The target is a RAMA domain-containing protein from Alphaproteobacteria, possibly represented here by a single domain. Its site combines a short helix with neighbouring loops.

Target sequence: MLYSPNRRWRAKVRADGTLITDDFKGSIHQVGAHVQGAPACNGWQFWCVNVEGRLVPIDFLRQKLRAGMN

The binder is an antibody Fv, numbered sequentially along each chain.

Starting design: VH: EVQLVESGPALVKPTQTLTLTCSFSGFSLSTTGMGVSWIRQPPGKALEWLALIQYYRGKDYITYSSSLKTRLTISKDTSKSQVVLTMTNMDPVDTATYYCARFDQGRFPGNGGFDLWGRGTLVTVSS VL: QPVLTQPPSASGTPGQRVTISCSGSSSDFADDSVSWYQQVPGTAPKLLIYGNSNRPSGVPDRFSGSKSATSASLAISGLQSEDEADYYCAAIGYSDKVTAVFGGGTKLTVL

The two are predicted to dock like this:
């Protein structure tokens, strides 16, 4: 489960890495744009996971993964 | 009838600034997801996207090709149903047919496409 | 140079099925949507496919599109002589701002 920074919106992660809400599915960017009512969105910075009680943008997890793979 | 028509000079000298006008009718740039884009095509070569101006829920959004952004300015005049492209420091390699096209994304990101094109206008840059 | 790779040419005979590929070299391509355009020589491009696989009204159902994380494909079934044209893919990005990049184009010859 991913959350917007203010916890107003939630999205489920599908097996292919796309997101789904009640009424829309697409990339992290497309779903982020949809819930905000905007034409585009940086979904890496918008969507968050709960880490030890704090919301952390999913880009932080991607950066940790890339650093560990080096 | 829904249409777009490009206008501007057919001949430009190197270093000059090109100004192109897209006059459109039959749709509004006050409809969410609706935009106008400029795309060029050098003779015998591929399409190259230049810029987009798009209306979305009360705001305008402008995007440029990353390789050309320092040379490009796109703007609109809603009262005249026109979109204007300015491109600075023209060079003979910029010789191309310049198209304006409607970009329609609707209300759903991911569904964008250039669904209506003008006939294009040939701009020759000659030294 | 376009970042989307298409074969420069393709050919088929009437009645055959032909596919035209469009390959993205960037991980960003996985999140893009693809549209396809037909350009008859001397004319402006015409939209065939948007949102990876959707046909606008008036486009015959023998045109179809598909997309994976790294590539997209336009398929033309029941090939006809009037399908002889140039075909372009475009990747539409929605990260931060709406962007577009065209492929290099494919010249389709109907033998």
């Amino acid at each position: 489960m991913l959350y917007s920074p203010n916890r107003r919106w939630r999205a489920k992660v599908r097996a292919d890495g796309t997101l789904i809400t009640d009424d829309f599915k697409g990339s992290i960017h497309q779903v982020g744009a949809h819930v905000q009512g905007a034409p585009a969105c940086n979904g890496w910075q918008f969507w968050c996971v709960n880490v030890e009680g704090r919301l952390v943008p999913i880009d932080f997890l991607r950066q940790k993964l890339r650093a560990g793979m080096n | 009838e829904v249409q777009l028509v490009e206008s501007g000079p057919a001949l430009v000298k190197p270093t000059q600034t090109l100004t192109l006008t897209c006059s459109f009718s039959g749709f509004s740039l006050s409809t969410t997801g609706m935009g106008v884009s400029w795309i060029r095509q050098p003779p015998g070569k591929a399409l190259e996207w230049l810029a987009l101006i798009q209306y979305y829920r009360g705001k305008d959004y402008i995007t440029y090709s990353s390789s050309l952004k320092t040379r490009l300015t796109i703007s609109k005049d809603t009262s005249k149903s026109q979109v204007v492209l300015t491109m600075t420091n023209m060079d003979p390699v910029d010789t191309a047919t310049y198209y304006c096209a409607r970009f329609d994304q609707g209300r759903f990101p991911g569904n964008g496409g250039f669904d209506l094109w003008g006939r294009g206008t040939l701009v020759t840059v000659s030294s | 140079q376009p970042v989307l790779t298409q074969p420069p040419s393709a050919s088929g005979t009437p009645g055959q099925r032909v596919t035209i590929s469009c390959s993205g070299s960037s991980s960003d391509f996985a999140d893009d949507s693809v549209s396809w355009y037909q350009q008859v020589p001397g004319t402006a491009p015409k939209l065939l496919i948007y949102g990876n696989s959707n046909r606008p009204s008036g486009v015959p159902d023998r045109f179809s599109g598909s997309k994976s994380a790294t590539s997209a494909s336009l398929a033309i079934s029941g090939l006809q002589s009037e399908d002889e044209a140039d075909y372009y893919c475009a990747a539409i990005g929605y990260s931060d701002k709406v962007t577009a990049v065209f492929g290099g184009g494919t010249k389709l010859t109907v033998l």

At the outset, heavy-chain Tyr56, Arg57, Tyr61 and Gln105 gather around the target's Gly37–Ala38–Pro39 loop. The light chain meets target His29 and Gln30 in the helix and pairs with the backbone of target Cys41. Every structure and binding effect described here is computed by a predictive model rather than measured. Each mutant is compared with the baseline, the best design so far.

## Mutant 1

Changing heavy-chain tyrosine 61 to aspartate, light-chain aspartate 31 to serine and light-chain serine 33 to leucine is predicted to be severely damaging. The original residues cover target Pro39 and hydrogen-bond to His29 and Gln30. No reliable complex emerges to show which loss matters.

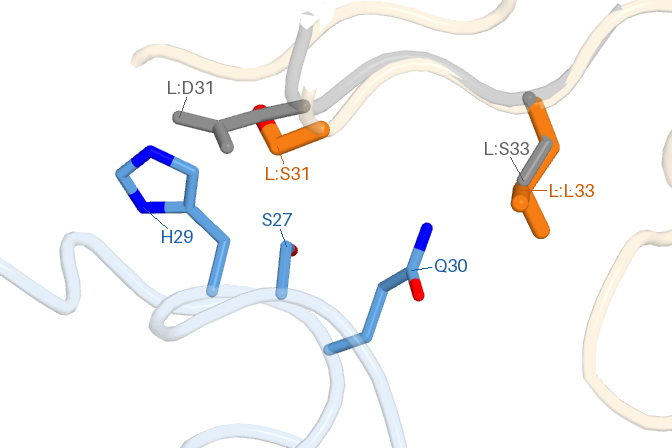
Light-chain aspartate 31 to serine and serine 33 to leucine, overlaid on the baseline pose, with old side chains gray, new ones orange and target Ser27, His29 and Gln30 blue. Here and below, any dashes link polar atoms that lie close in one sampled model; only those that persist from model to model count as bonds in the text.

## Mutant 2

Heavy-chain phenylalanine 108 to tyrosine, with light-chain aspartate 96 to glutamine and valine 98 to tyrosine, is predicted to be tolerated, leaving the baseline unchanged. The binder shifts, and all three positions largely disengage. New light-chain hydrogen bonds to target Trp44 and Arg66 may compensate.

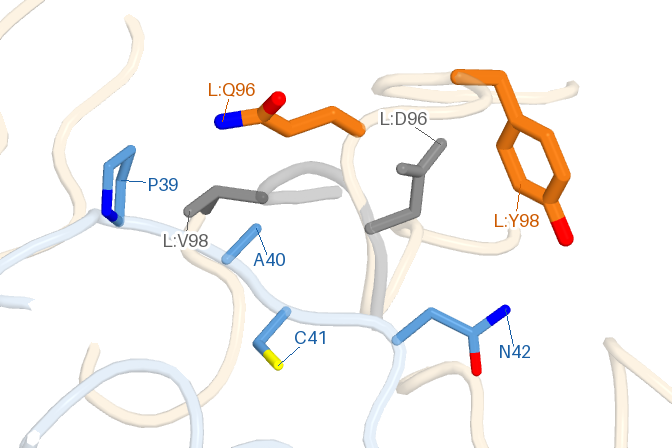
Light-chain aspartate 96 to glutamine and valine 98 to tyrosine, beside target Pro39 through Asn42.

## Mutant 3

Mutating heavy-chain tyrosine 56 to lysine and tyrosine 61 to tryptophan is predicted to be highly damaging. Both tyrosines lie against target Pro39, and aromatic faces generally suit proline rings. Lysine offers no such face, though the mutant's placement is uncertain.

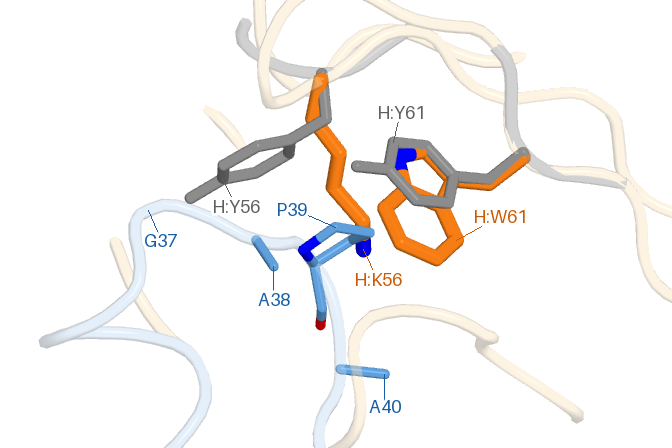
Heavy-chain tyrosine 56 to lysine and tyrosine 61 to tryptophan, overlaid on the baseline pose near target Gly37 through Ala40.

## Mutant 4

For heavy-chain tyrosine 56 to glutamine and proline 109 to tyrosine, the prediction is severely damaging. The mutations take an aromatic ring from the target loop and a rigid residue from beside target Gln30, Ala33 and His34. The new contacts cannot be reliably modelled.

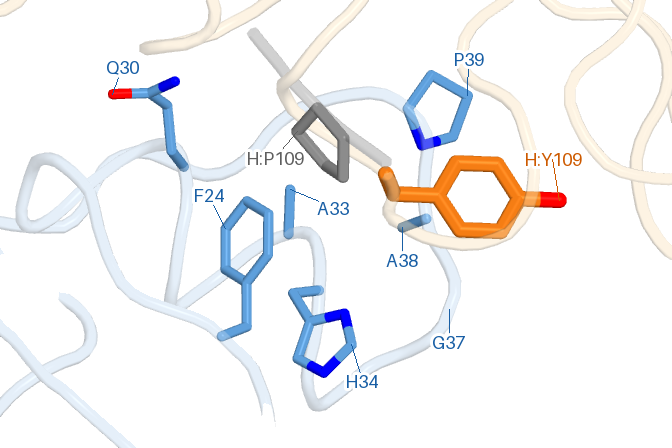
Heavy-chain proline 109 to tyrosine, near target Phe24, Gln30, Ala33 and His34.

## Mutant 5

Heavy-chain proline 109 to glutamine joins light-chain tyrosine 94 to isoleucine and serine 95 to asparagine. The set is predicted to be tolerated but is not kept. Light-chain Ile94 retains the backbone bond to target Cys41, and its neighbour adds one to target Asn42, perhaps offsetting lost heavy-chain packing around target His34.

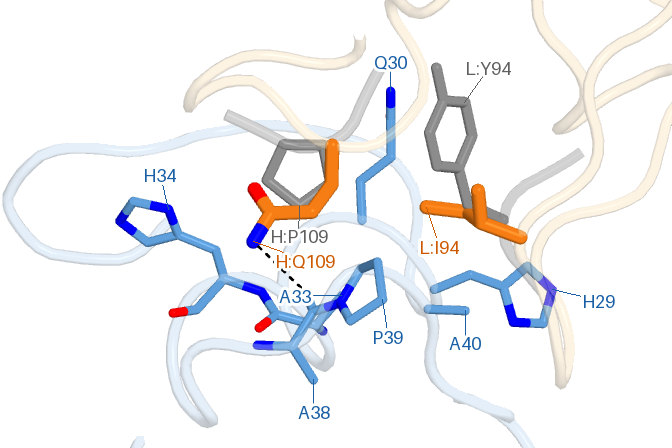
Light-chain tyrosine 94 to isoleucine and heavy-chain proline 109 to glutamine, near target His29, Gln30, His34 and Ala40.

## Mutant 6

Together, heavy-chain arginine 57 to asparagine, tyrosine 61 to isoleucine and glutamine 105 to threonine are predicted to be very damaging. The asparagine hydrogen-bonds to target Gly37, and the isoleucine still meets Pro39. Threonine, probably too short, loses glutamine's packing and its hydrogen bond to that proline's backbone.

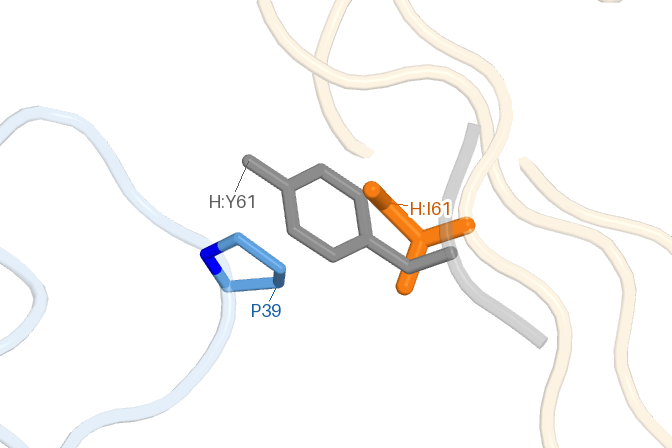
Heavy-chain tyrosine 61 to isoleucine, beside target Pro39.

## Mutant 7

Heavy-chain arginine 57 to serine and proline 109 to phenylalanine, with light-chain serine 95 to lysine, are predicted to be advantageous, and all three enter the baseline. The longer lysine spans target His29 and Asn42, despite the like charge of nearby Arg62. Heavy-chain Phe108 loses its packing and Phe109 only grazes the target, but heavy-chain Gly110 and Asn111 gain hydrogen bonds to target Gln30, which may explain part of the benefit.

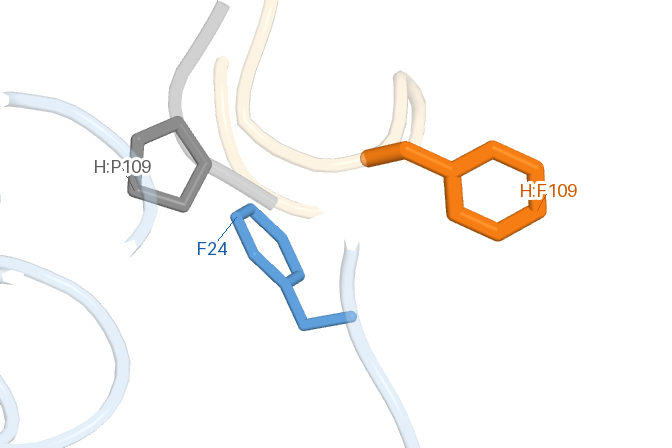
Heavy-chain proline 109 to phenylalanine near target Phe24, with the old binder overlaid on the new pose.

## Mutant 8

Combining heavy-chain glycine 110 to valine and asparagine 111 to tyrosine with light-chain tyrosine 94 to asparagine is predicted to be damaging. The bulkier heavy-chain residues rest against target Phe24 and Gln30, and the new tyrosine bonds to the Lys25 backbone. These gains may not repay the two lost heavy-chain hydrogen bonds to target Gln30.

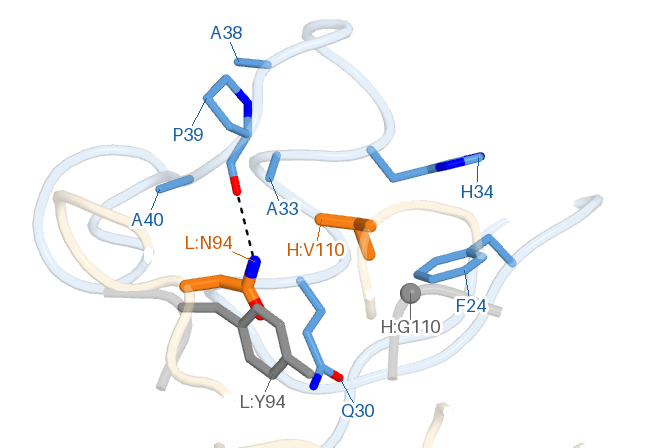
Light-chain tyrosine 94 to asparagine and heavy-chain glycine 110 to valine, near target Phe24, Gln30 and Pro39.

## Mutant 9

Heavy-chain tyrosine 56 to phenylalanine and tyrosine 61 to tryptophan accompany light-chain tyrosine 94 to aspartate, with a severely damaging predicted effect. Both new rings still cover the target loop. The aspartate keeps the backbone bond to target Cys41 but leaves Gln30 for Ala40, where partly burying a charge could be costly.

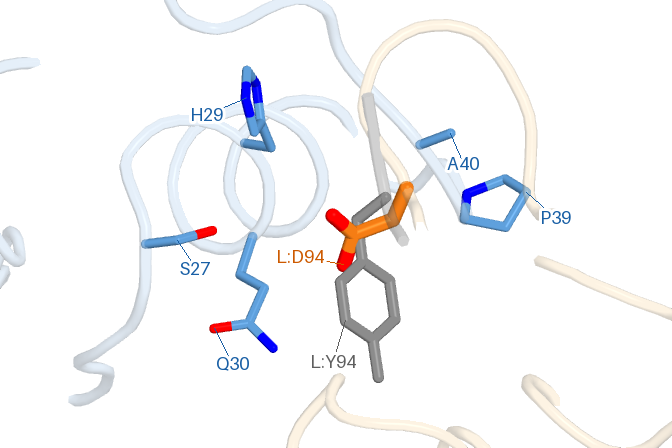
Light-chain tyrosine 94 to aspartate, near target Gln30, Pro39 and Ala40.

## Mutant 10

Changing heavy-chain tyrosine 56 to valine, serine 57 to threonine and tyrosine 61 to leucine is predicted to be highly damaging. Branched side chains may cover target Gly37 through Pro39 less well than flat rings, but no dependable structure confirms this.

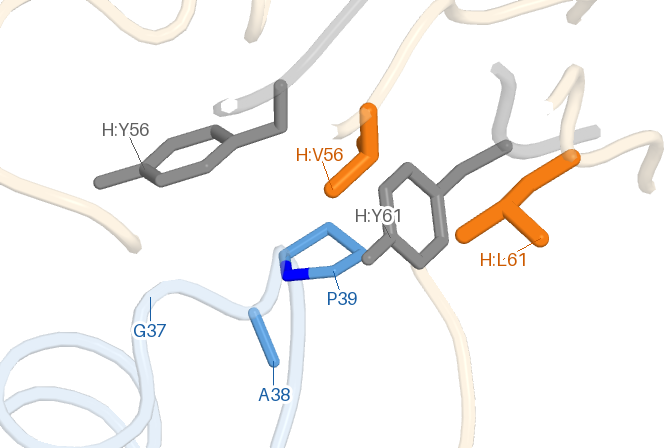
Heavy-chain tyrosine 56 to valine and tyrosine 61 to leucine, beside target Gly37 through Pro39.

## Mutant 11

Heavy-chain serine 57 to isoleucine and tyrosine 61 to valine, plus light-chain tyrosine 94 to aspartate, are predicted to be severely damaging. The rings that meet target Pro39 and Gln30 disappear together, and the resulting arrangement is unresolved.

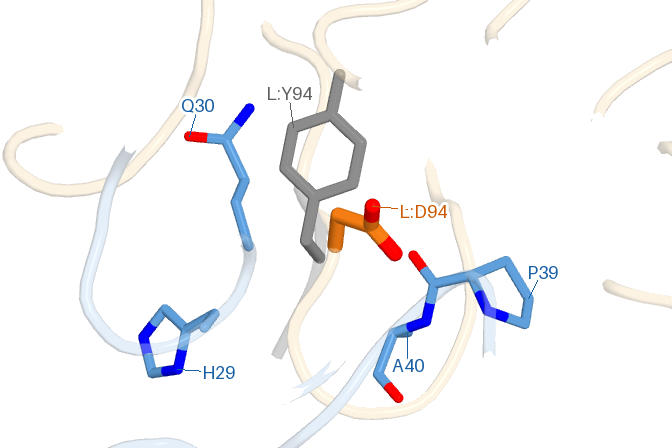
Light-chain tyrosine 94 to aspartate, overlaid on the baseline pose near target His29, Gln30 and Ala40.

## Mutant 12

With light-chain tyrosine 94 to arginine and aspartate 96 to glutamate, the prediction is very damaging. The baseline residues touch target Gln30 and Asn42, around the backbone pairing with Cys41. Long charged replacements might disturb that fit, although their placement is unknown.

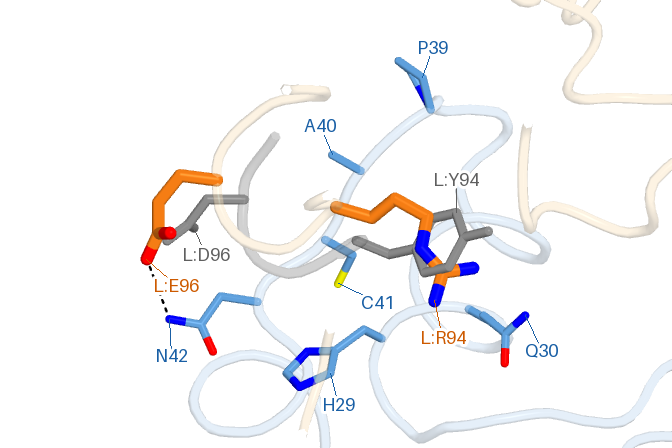
Light-chain tyrosine 94 to arginine and aspartate 96 to glutamate, near target Gln30, Cys41 and Asn42.

## Mutant 13

Heavy-chain serine 57 to arginine and phenylalanine 109 to tyrosine, with light-chain valine 98 to isoleucine, are predicted to be damaging. Arginine regains packing against target Gly37, isoleucine stays on Pro39, and light-chain Asp31 leaves target Ser27. These small changes do not clearly explain the result.

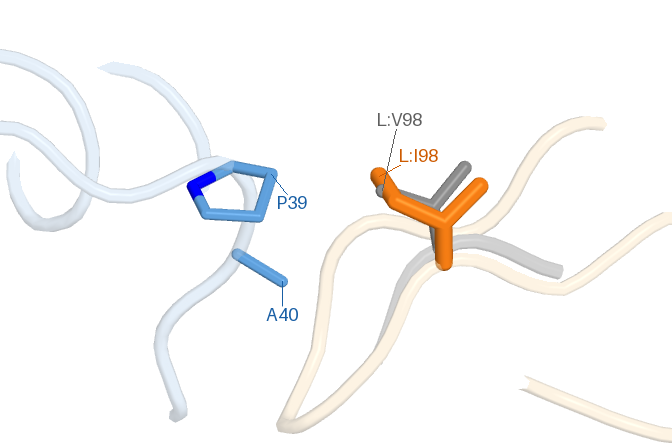
Light-chain valine 98 to isoleucine, beside target Pro39 and Ala40.

## Mutant 14

Pairing heavy-chain asparagine 111 to glutamate with light-chain tyrosine 94 to aspartate is predicted to be severely damaging. Two neutral partners of target Gln30 become acids, which may repel each other or resist burial. The model finds no convincing complex.

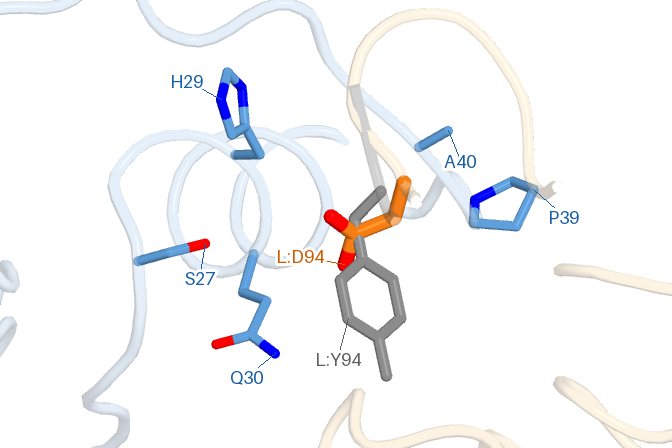
Light-chain tyrosine 94 to aspartate, near target His29, Gln30 and Pro39.

## Mutant 15

Heavy-chain serine 57 to arginine and light-chain lysine 97 to serine are predicted to be advantageous, and both join the baseline. Arginine again lies against target Gly37, while serine, like the lysine before it, only brushes target Ala40. Light-chain Lys95 gains backbone hydrogen bonds to target Cys41 and Asn42, suggesting a better-seated loop. The same arginine appears in mutant 13, so it does not guarantee a gain.

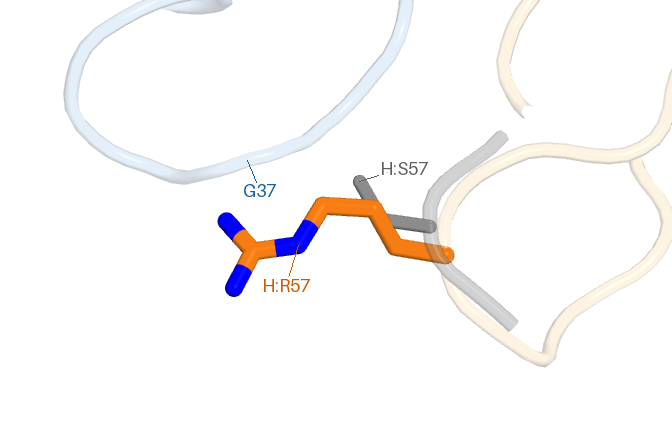
Heavy-chain serine 57 to arginine, beside target Gly37.

## Mutant 16

Mutating heavy-chain tyrosine 61 to phenylalanine and asparagine 111 to tyrosine is predicted to be damaging. Phenylalanine preserves contact with target Pro39. The new tyrosine touches target Gln30 without asparagine's hydrogen bond, a plausible cost shared with mutant 8.

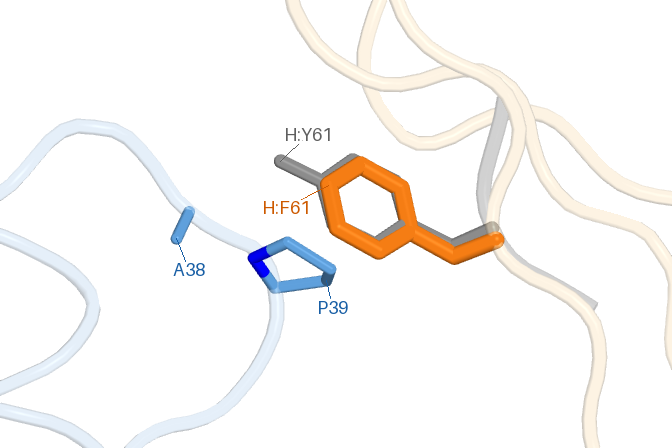
Heavy-chain tyrosine 61 to phenylalanine, beside target Ala38 and Pro39.

## Mutant 17

Heavy-chain glutamine 54 to leucine, tyrosine 56 to phenylalanine and tyrosine 61 to valine are predicted to be highly damaging. The mutated positions keep their contacts, but heavy-chain Gln105 loses its packing against target Pro39. Looser enclosure of the proline is possible, though the contacts scarcely explain so large an effect.

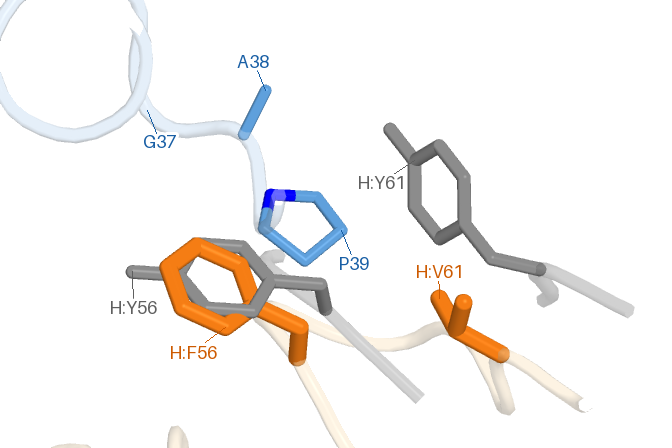
Heavy-chain tyrosine 56 to phenylalanine and tyrosine 61 to valine, beside target Gly37 through Pro39.

## What the predictions favor

Mutant 15 is the best design overall and is predicted to be strongly advantageous relative to the start. It carries heavy-chain Phe109 and light-chain Lys95 and Ser97, with heavy-chain Arg57 restored. Its interface is modelled with moderate confidence.

Final design: VH: EVQLVESGPALVKPTQTLTLTCSFSGFSLSTTGMGVSWIRQPPGKALEWLALIQYYRGKDYITYSSSLKTRLTISKDTSKSQVVLTMTNMDPVDTATYYCARFDQGRFFGNGGFDLWGRGTLVTVSS VL: QPVLTQPPSASGTPGQRVTISCSGSSSDFADDSVSWYQQVPGTAPKLLIYGNSNRPSGVPDRFSGSKSATSASLAISGLQSEDEADYYCAAIGYKDSVTAVFGGGTKLTVL

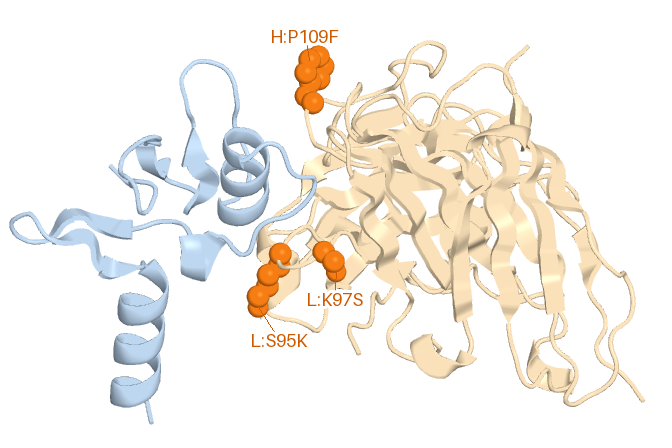
The final complex, with the target pale blue, the binder pale orange and side chains that differ from the start as orange spheres.

Because mutations always come in groups, preferences at single positions remain inferences. Around target Gly37 through Pro39, the predictions favor tyrosines at heavy-chain 56 and 61, supported by heavy-chain Arg57 and light-chain Val98, with heavy-chain Gln105 reaching the target backbone. At the helix, they favor compact polar partners: heavy-chain Asn111 for target Gln30 and light-chain Asp31 for target His29. Along target Cys41 and Asn42, they favor backbone pairing, with a sizeable uncharged residue at light-chain 94 and lysine at 95.

The changes to avoid are those that recur in damaging predictions: replacing either of those heavy-chain tyrosines, even with another aromatic, placing a charge at light-chain 94, and exchanging heavy-chain Asn111 for a bulky or acidic side chain.